Substitutions in a nanobody against the replication factor C small subunit

A phenylalanine flanked by glutamates lay at the centre of this helical site on the replication factor C small subunit from Euryarchaeota. The binder was a 121-residue nanobody. All structures and binding outcomes here were computed, and none came from an assay.

Target sequence: MRKAINALQSSAAIEREIEKETIYDMAASVRPDEMRKILDSALGGSFDKARDQLSLLIEKGTFSEEIIKVIHRIIFDLDITNDKKVRLIDRLGETEFRITEGADERIQLDALLAYIALME

Starting nanobody: QVQLVESGGGLVQAGGSLRLSCAASGFISSIRLMAWYRQAPGKEREWVAAIGLLLGTTRYADSVKGRFTISRDNAKNTVYLQMNSLKPEDTAVYYCNVAIRVGRGKYEKYWGQGTQVTVSA

Numbering is sequential along each chain and follows no antibody scheme. In the starting model, the binder's CDR1 and CDR2 loops met that phenylalanine, Phe97, while CDR3 reached the target's Phe63, Glu65 and Thr100. Each trial was compared with the working design, meaning the best one so far.

Trial 1, L33F/R59N, yielded a binder predicted to grip far less firmly than the starting design. Leu33 in CDR1 had rested against the target's Phe97, Thr100 and Glu101, and Arg59 in CDR2 had formed salt bridges with its Asp90 and Glu94. The variant could not be placed reliably. Either crowding by the new ring or the lost charge could have been responsible.

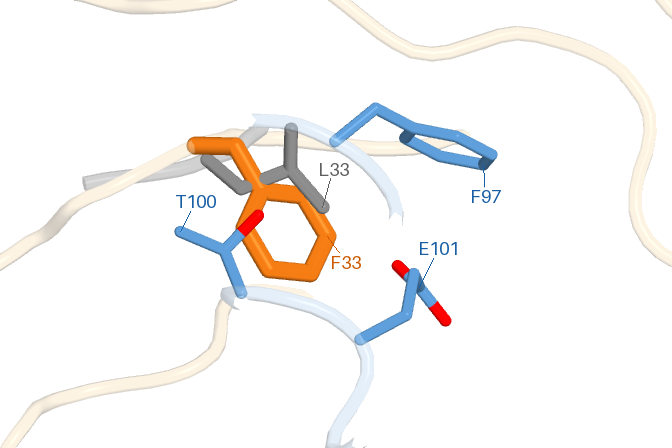
L33F overlaid on the earlier pose, with the old side chain gray, the new one orange, and target Phe97, Thr100 and Glu101 blue. Each close-up shows one of several predicted models, with close polar atoms joined by dashes; the discussion ignores those that don't recur across predictions.

Trial 2, S30R/V102I, was computed to be about flat for binding. In CDR1, Ser30 had only grazed target Glu21, whereas Arg30 lay against Ile18 and Glu21 and hydrogen bonded to Thr22 and the Ile18 backbone. Position 102 in CDR3 stayed peripheral. Despite these added contacts, and a new salt bridge from binder Arg101 to Glu21, the pair was not kept.

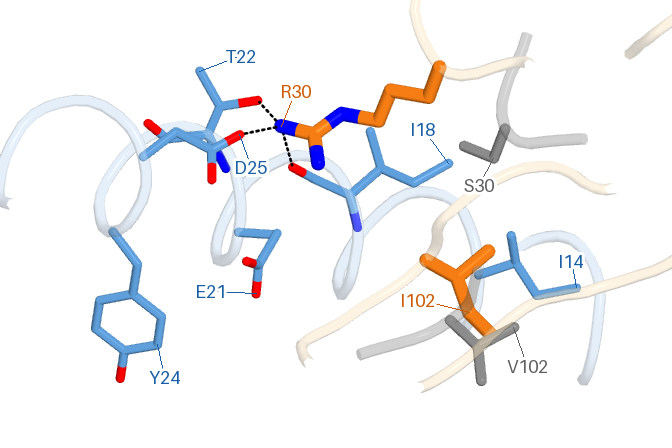
S30R/V102I beside target Ile18, Glu21 and Thr22.

With T57K/V102I in trial 3, binding was expected to be far poorer. Thr57 in CDR2 had sat against target Gly93, and no dependable pose emerged afterwards. A helical glycine lets a partner approach closely, so lysine may have lacked room.

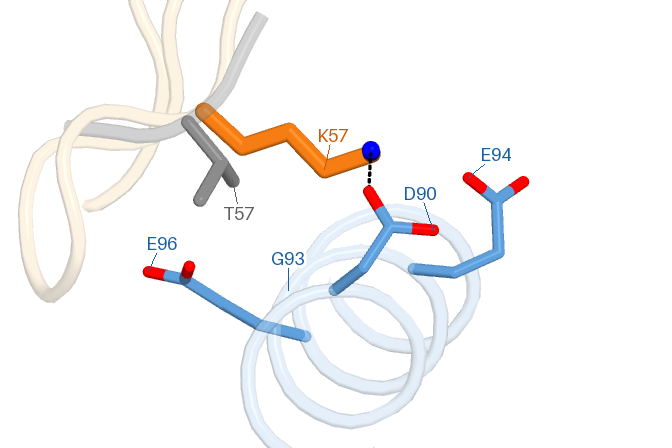
T57K near target Asp90, Gly93, Glu94 and Glu96.

Trial 4, S30R/Y107N, gave a much weaker predicted grip and no trustworthy complex. Tyr107 in CDR3 had hydrogen bonded to target Glu65 while covering target Ile99 and Thr100, and asparagine is probably too short to do both. Since S30R had been tolerated in trial 2, Y107N was the likelier cause.

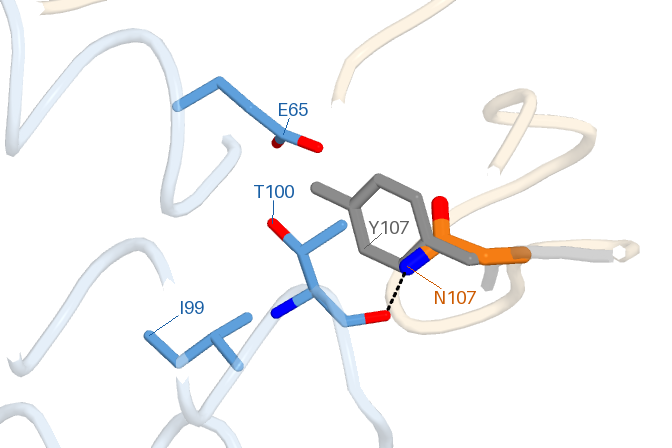
Y107N with target Glu65, Ile99 and Thr100.

Trial 5 tested T57K alone, and the computed outcome was strongly negative. Replacing the threonine over target Gly93 was enough to leave the pose uncertain, without V102I. The acidic residues nearby might seem to invite a lysine, but fit apparently mattered more than charge.

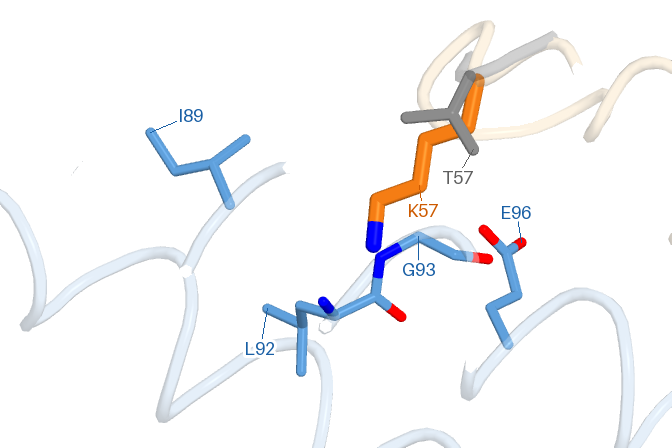
T57K overlaid on the earlier pose, near target Leu92, Gly93 and Glu96.

With L54G in trial 6, predicted binding was far poorer, and the nanobody found no convincing placement. Leu54 in CDR2 had nestled among target Glu65, Ile68, Lys69 and Glu96, with a backbone hydrogen bond to Glu96. Glycine removed the side chain behind that packing and may also have loosened the loop.

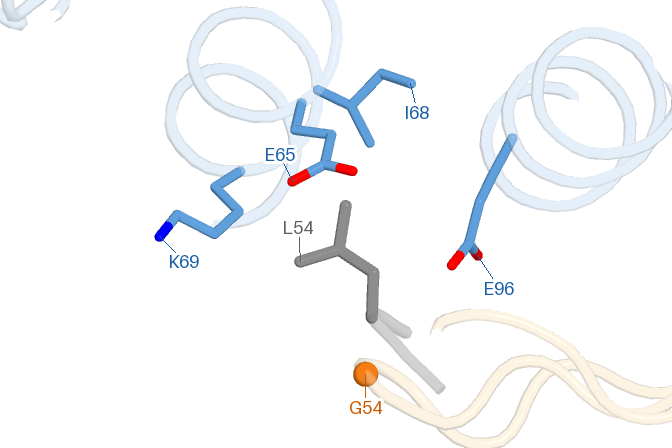
L54G overlaid on the earlier pose, among target Glu65, Ile68, Lys69 and Glu96.

Trial 7, L54M/L55W, produced a binder modelled to hold far less firmly. Next to Leu54, the binder's Leu55 had contacted target Ile68, His72, Leu92 and Glu96. Tryptophan may have been too bulky for this spot between helices, but without a reliable structure or separate tests, the methionine could not be cleared.

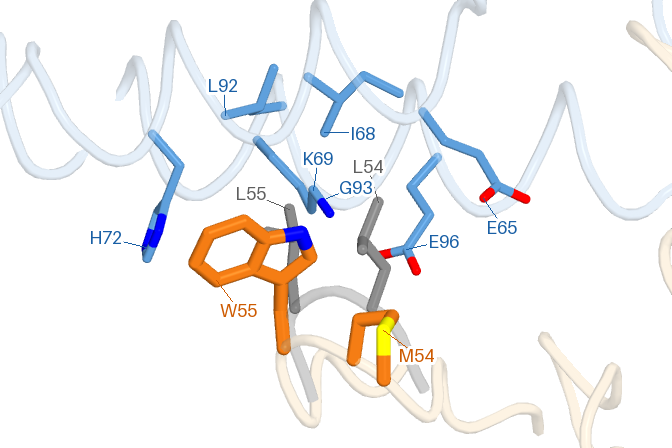
L54M/L55W overlaid on the earlier pose, facing target Ile68, His72, Leu92 and Glu96.

Trial 8, F27L/L33R, came out positive for computed binding and became the working design. Unlike Leu33, Arg33 missed target Phe97, but it still touched Thr100 and Glu101 and added a salt bridge to the latter. Leu27, also in CDR1, settled against target Glu15, whereas Phe27 had skimmed Glu17. Target Phe97 also lost binder Trp47 and gained Thr57 as a neighbour. The new charge pair was a plausible cause, though neither substitution was isolated.

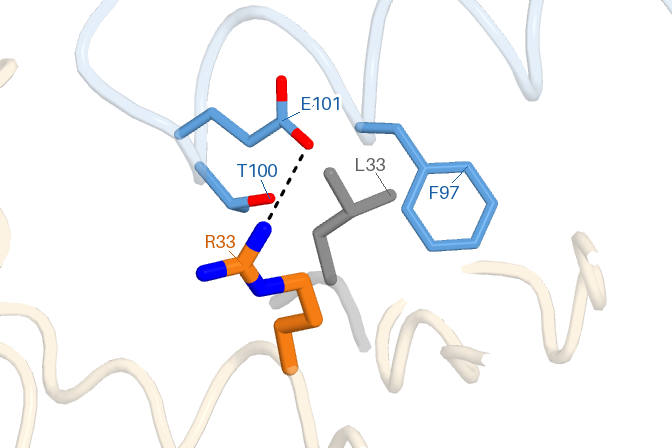
L33R with target Phe97, Thr100 and Glu101.

With R59L/V102Y in trial 9, binding was expected to be poorer. Leu59 preserved the contact with target Phe97 but lost arginine's salt bridges to Asp90 and Glu94 and its hydrogen bond to the Asp90 backbone. Tyr102 made fuller contact than valine with target Ile14, Glu17 and Ile18, which seemingly did not compensate.

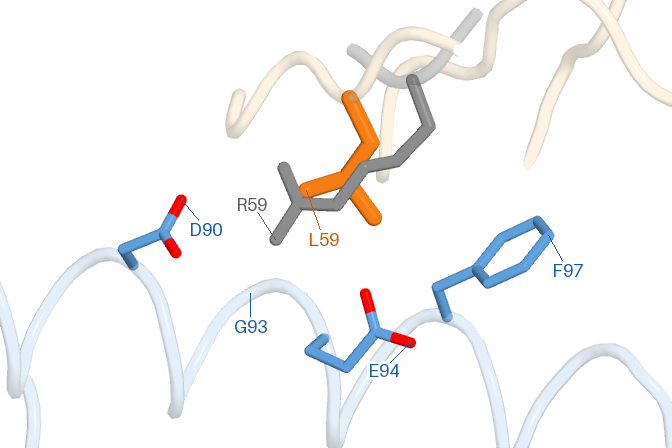
R59L beside target Asp90, Glu94 and Phe97.

Trial 10, L55F/K109R, left the predicted grip far weaker and the pose unresolved. Lys109 in CDR3 had by then only brushed target Thr100 and Glu101, while Leu55 was closely surrounded. That pointed to a poor fit for the aromatic ring, without proving it.

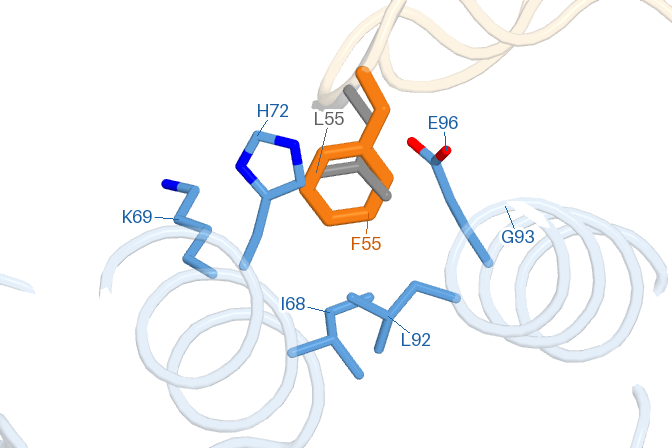
L55F among target Ile68, His72, Leu92 and Glu96.

Trial 11, S30R/A99I, was computed to help binding, and both substitutions were carried forward. The binder's Ala99 in CDR3 had hardly reached target Thr100, and the larger isoleucine packed against it. Arg30 touched target Ile18, as serine had. Elsewhere, binder Thr57 gained a hydrogen bond to Glu96, and binder Arg104 a contact with Glu21. Filling the gap over Thr100 may explain the gain, but the credit belonged to the pair.

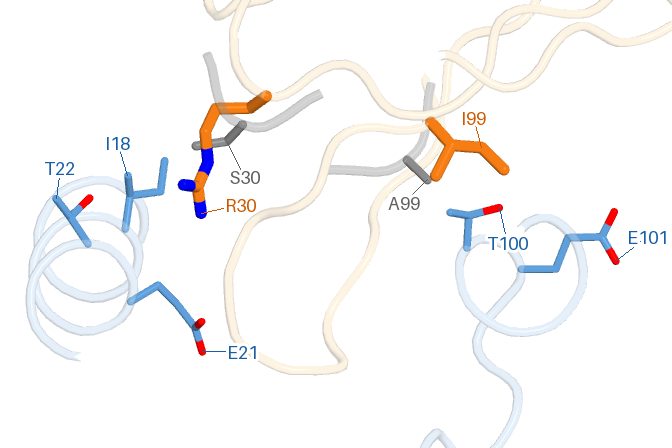
S30R/A99I with target Ile18, Glu21, Thr100 and Glu101.

With L55R/Y107M in trial 12, modelled binding was far poorer, with no credible pose. Arginine put a charge where leucine had met the target's hydrophobic Ile68 and Leu92, and methionine lacked tyrosine's hydroxyl for bonding to target Glu65. Either could have done the damage.

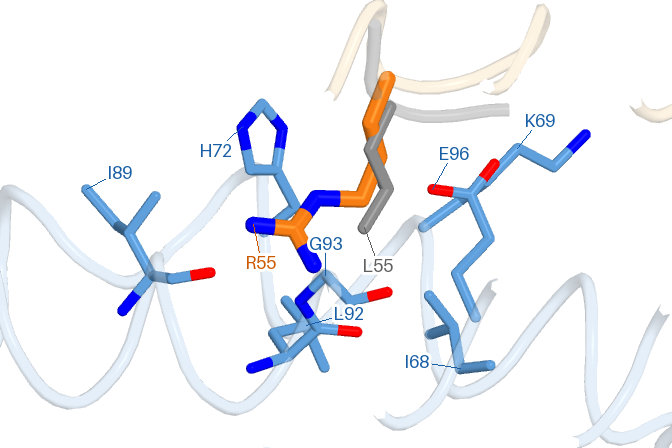
L55R overlaid on the earlier pose, near target Ile68, His72 and Leu92.

Trial 13 applied T57K to the updated working design and again yielded a far weaker predicted grip. Thr57 had by then been touching target Gly93 and Phe97 and hydrogen bonding to Glu96. The lysine variant could not be positioned with confidence, consistent with a tight space suited to a small polar residue.

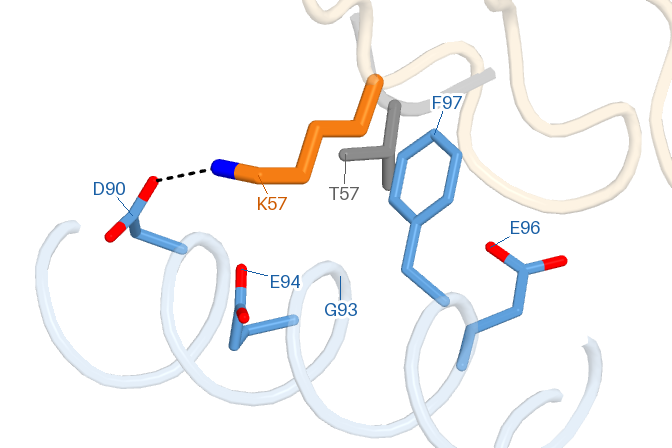
T57K beside target Gly93, Glu96 and Phe97.

Trial 14, R59P, was strongly negative for computed binding and gave no reliable complex. Proline could not replace arginine's salt bridges to target Asp90 and Glu94. It may also have distorted the binder's backbone, so this was not a clean test of charge.

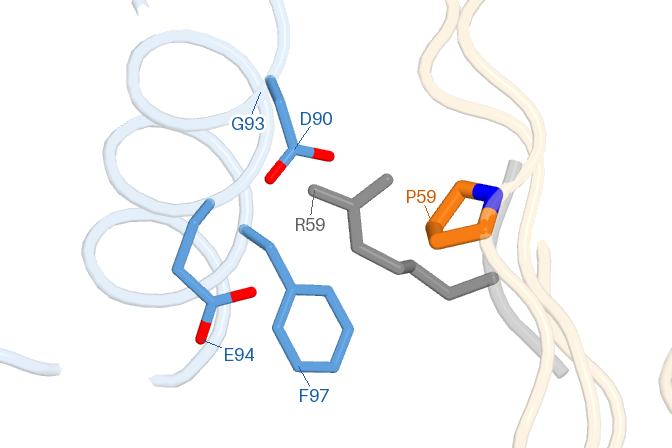
R59P near target Asp90, Glu94 and Phe97.

With L55Q/Y107H in trial 15, binding was expected to be much poorer. Glutamine made the contact with target Ile68 and Leu92 polar, and histidine shortened the side chain that had reached target Glu65. The resulting pose was too uncertain to show which mattered.

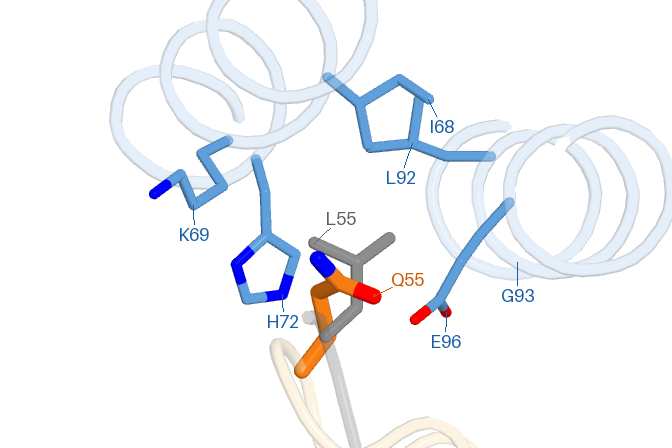
L55Q overlaid on the earlier pose, among target Ile68, His72, Leu92 and Glu96.

Trial 16, L55I, yielded a binder predicted to grip more firmly, and it was kept. Ile55 retained target His72 and Leu92 but lost leucine's contacts with Ile68 and Glu96, including the backbone hydrogen bond. Those losses did not explain the gain, although isoleucine's different branching may have suited the loop.

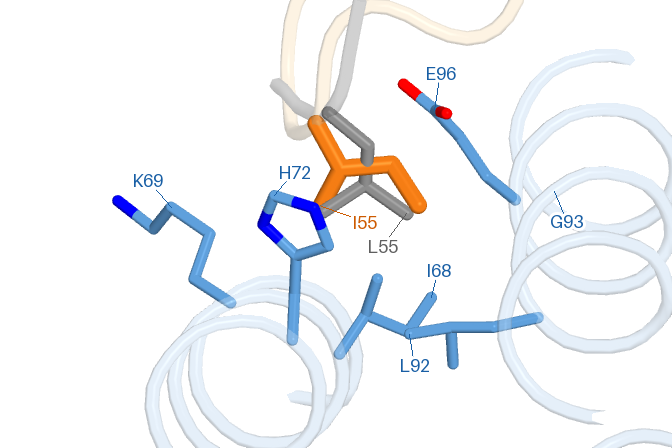
L55I with target Ile68, His72, Leu92 and Glu96.

The best design overall carried F27L/S30R/L33R/L55I/A99I. It was predicted to bind far better than the starting nanobody, with a confidently modelled interface.

Final nanobody: QVQLVESGGGLVQAGGSLRLSCAASGLISRIRRMAWYRQAPGKEREWVAAIGLLIGTTRYADSVKGRFTISRDNAKNTVYLQMNSLKPEDTAVYYCNVIIRVGRGKYEKYWGQGTQVTVSA

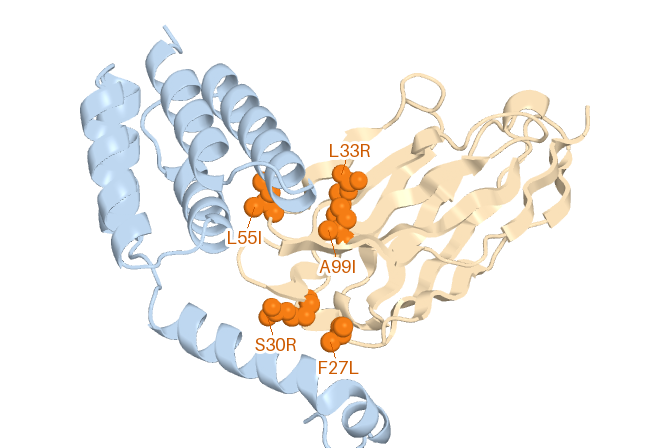
The whole final complex, with the target pale blue, the binder pale orange, and side chains that differ from the start as orange spheres.

For this target, the predictions favored compact side chains in the middle of CDR2: leucine at 54 against the target's Glu65, Lys69 and Glu96, isoleucine at 55 against its His72 and Leu92, and threonine at 57 over its Gly93 and Phe97. Around them, they favored arginines facing the target's acids, with Arg59 at Asp90 and Glu94, Arg33 at Glu101, and the unvaried Arg32 and Arg101 at Glu65. In CDR3, they favored binder Ile99 and Tyr107 covering target Thr100, with the tyrosine also bonding to Glu65. The evidence for binder positions 33, 99 and 107 came only from paired substitutions.

The predictions argued most directly against glycine at 54, lysine at 57 and proline at 59. They also disfavored every pair that put an aromatic, charged or polar residue at 55, or that replaced Arg59 or Tyr107. Extra contacts at the rim, around target Ile18, were not enough by themselves to improve predicted binding.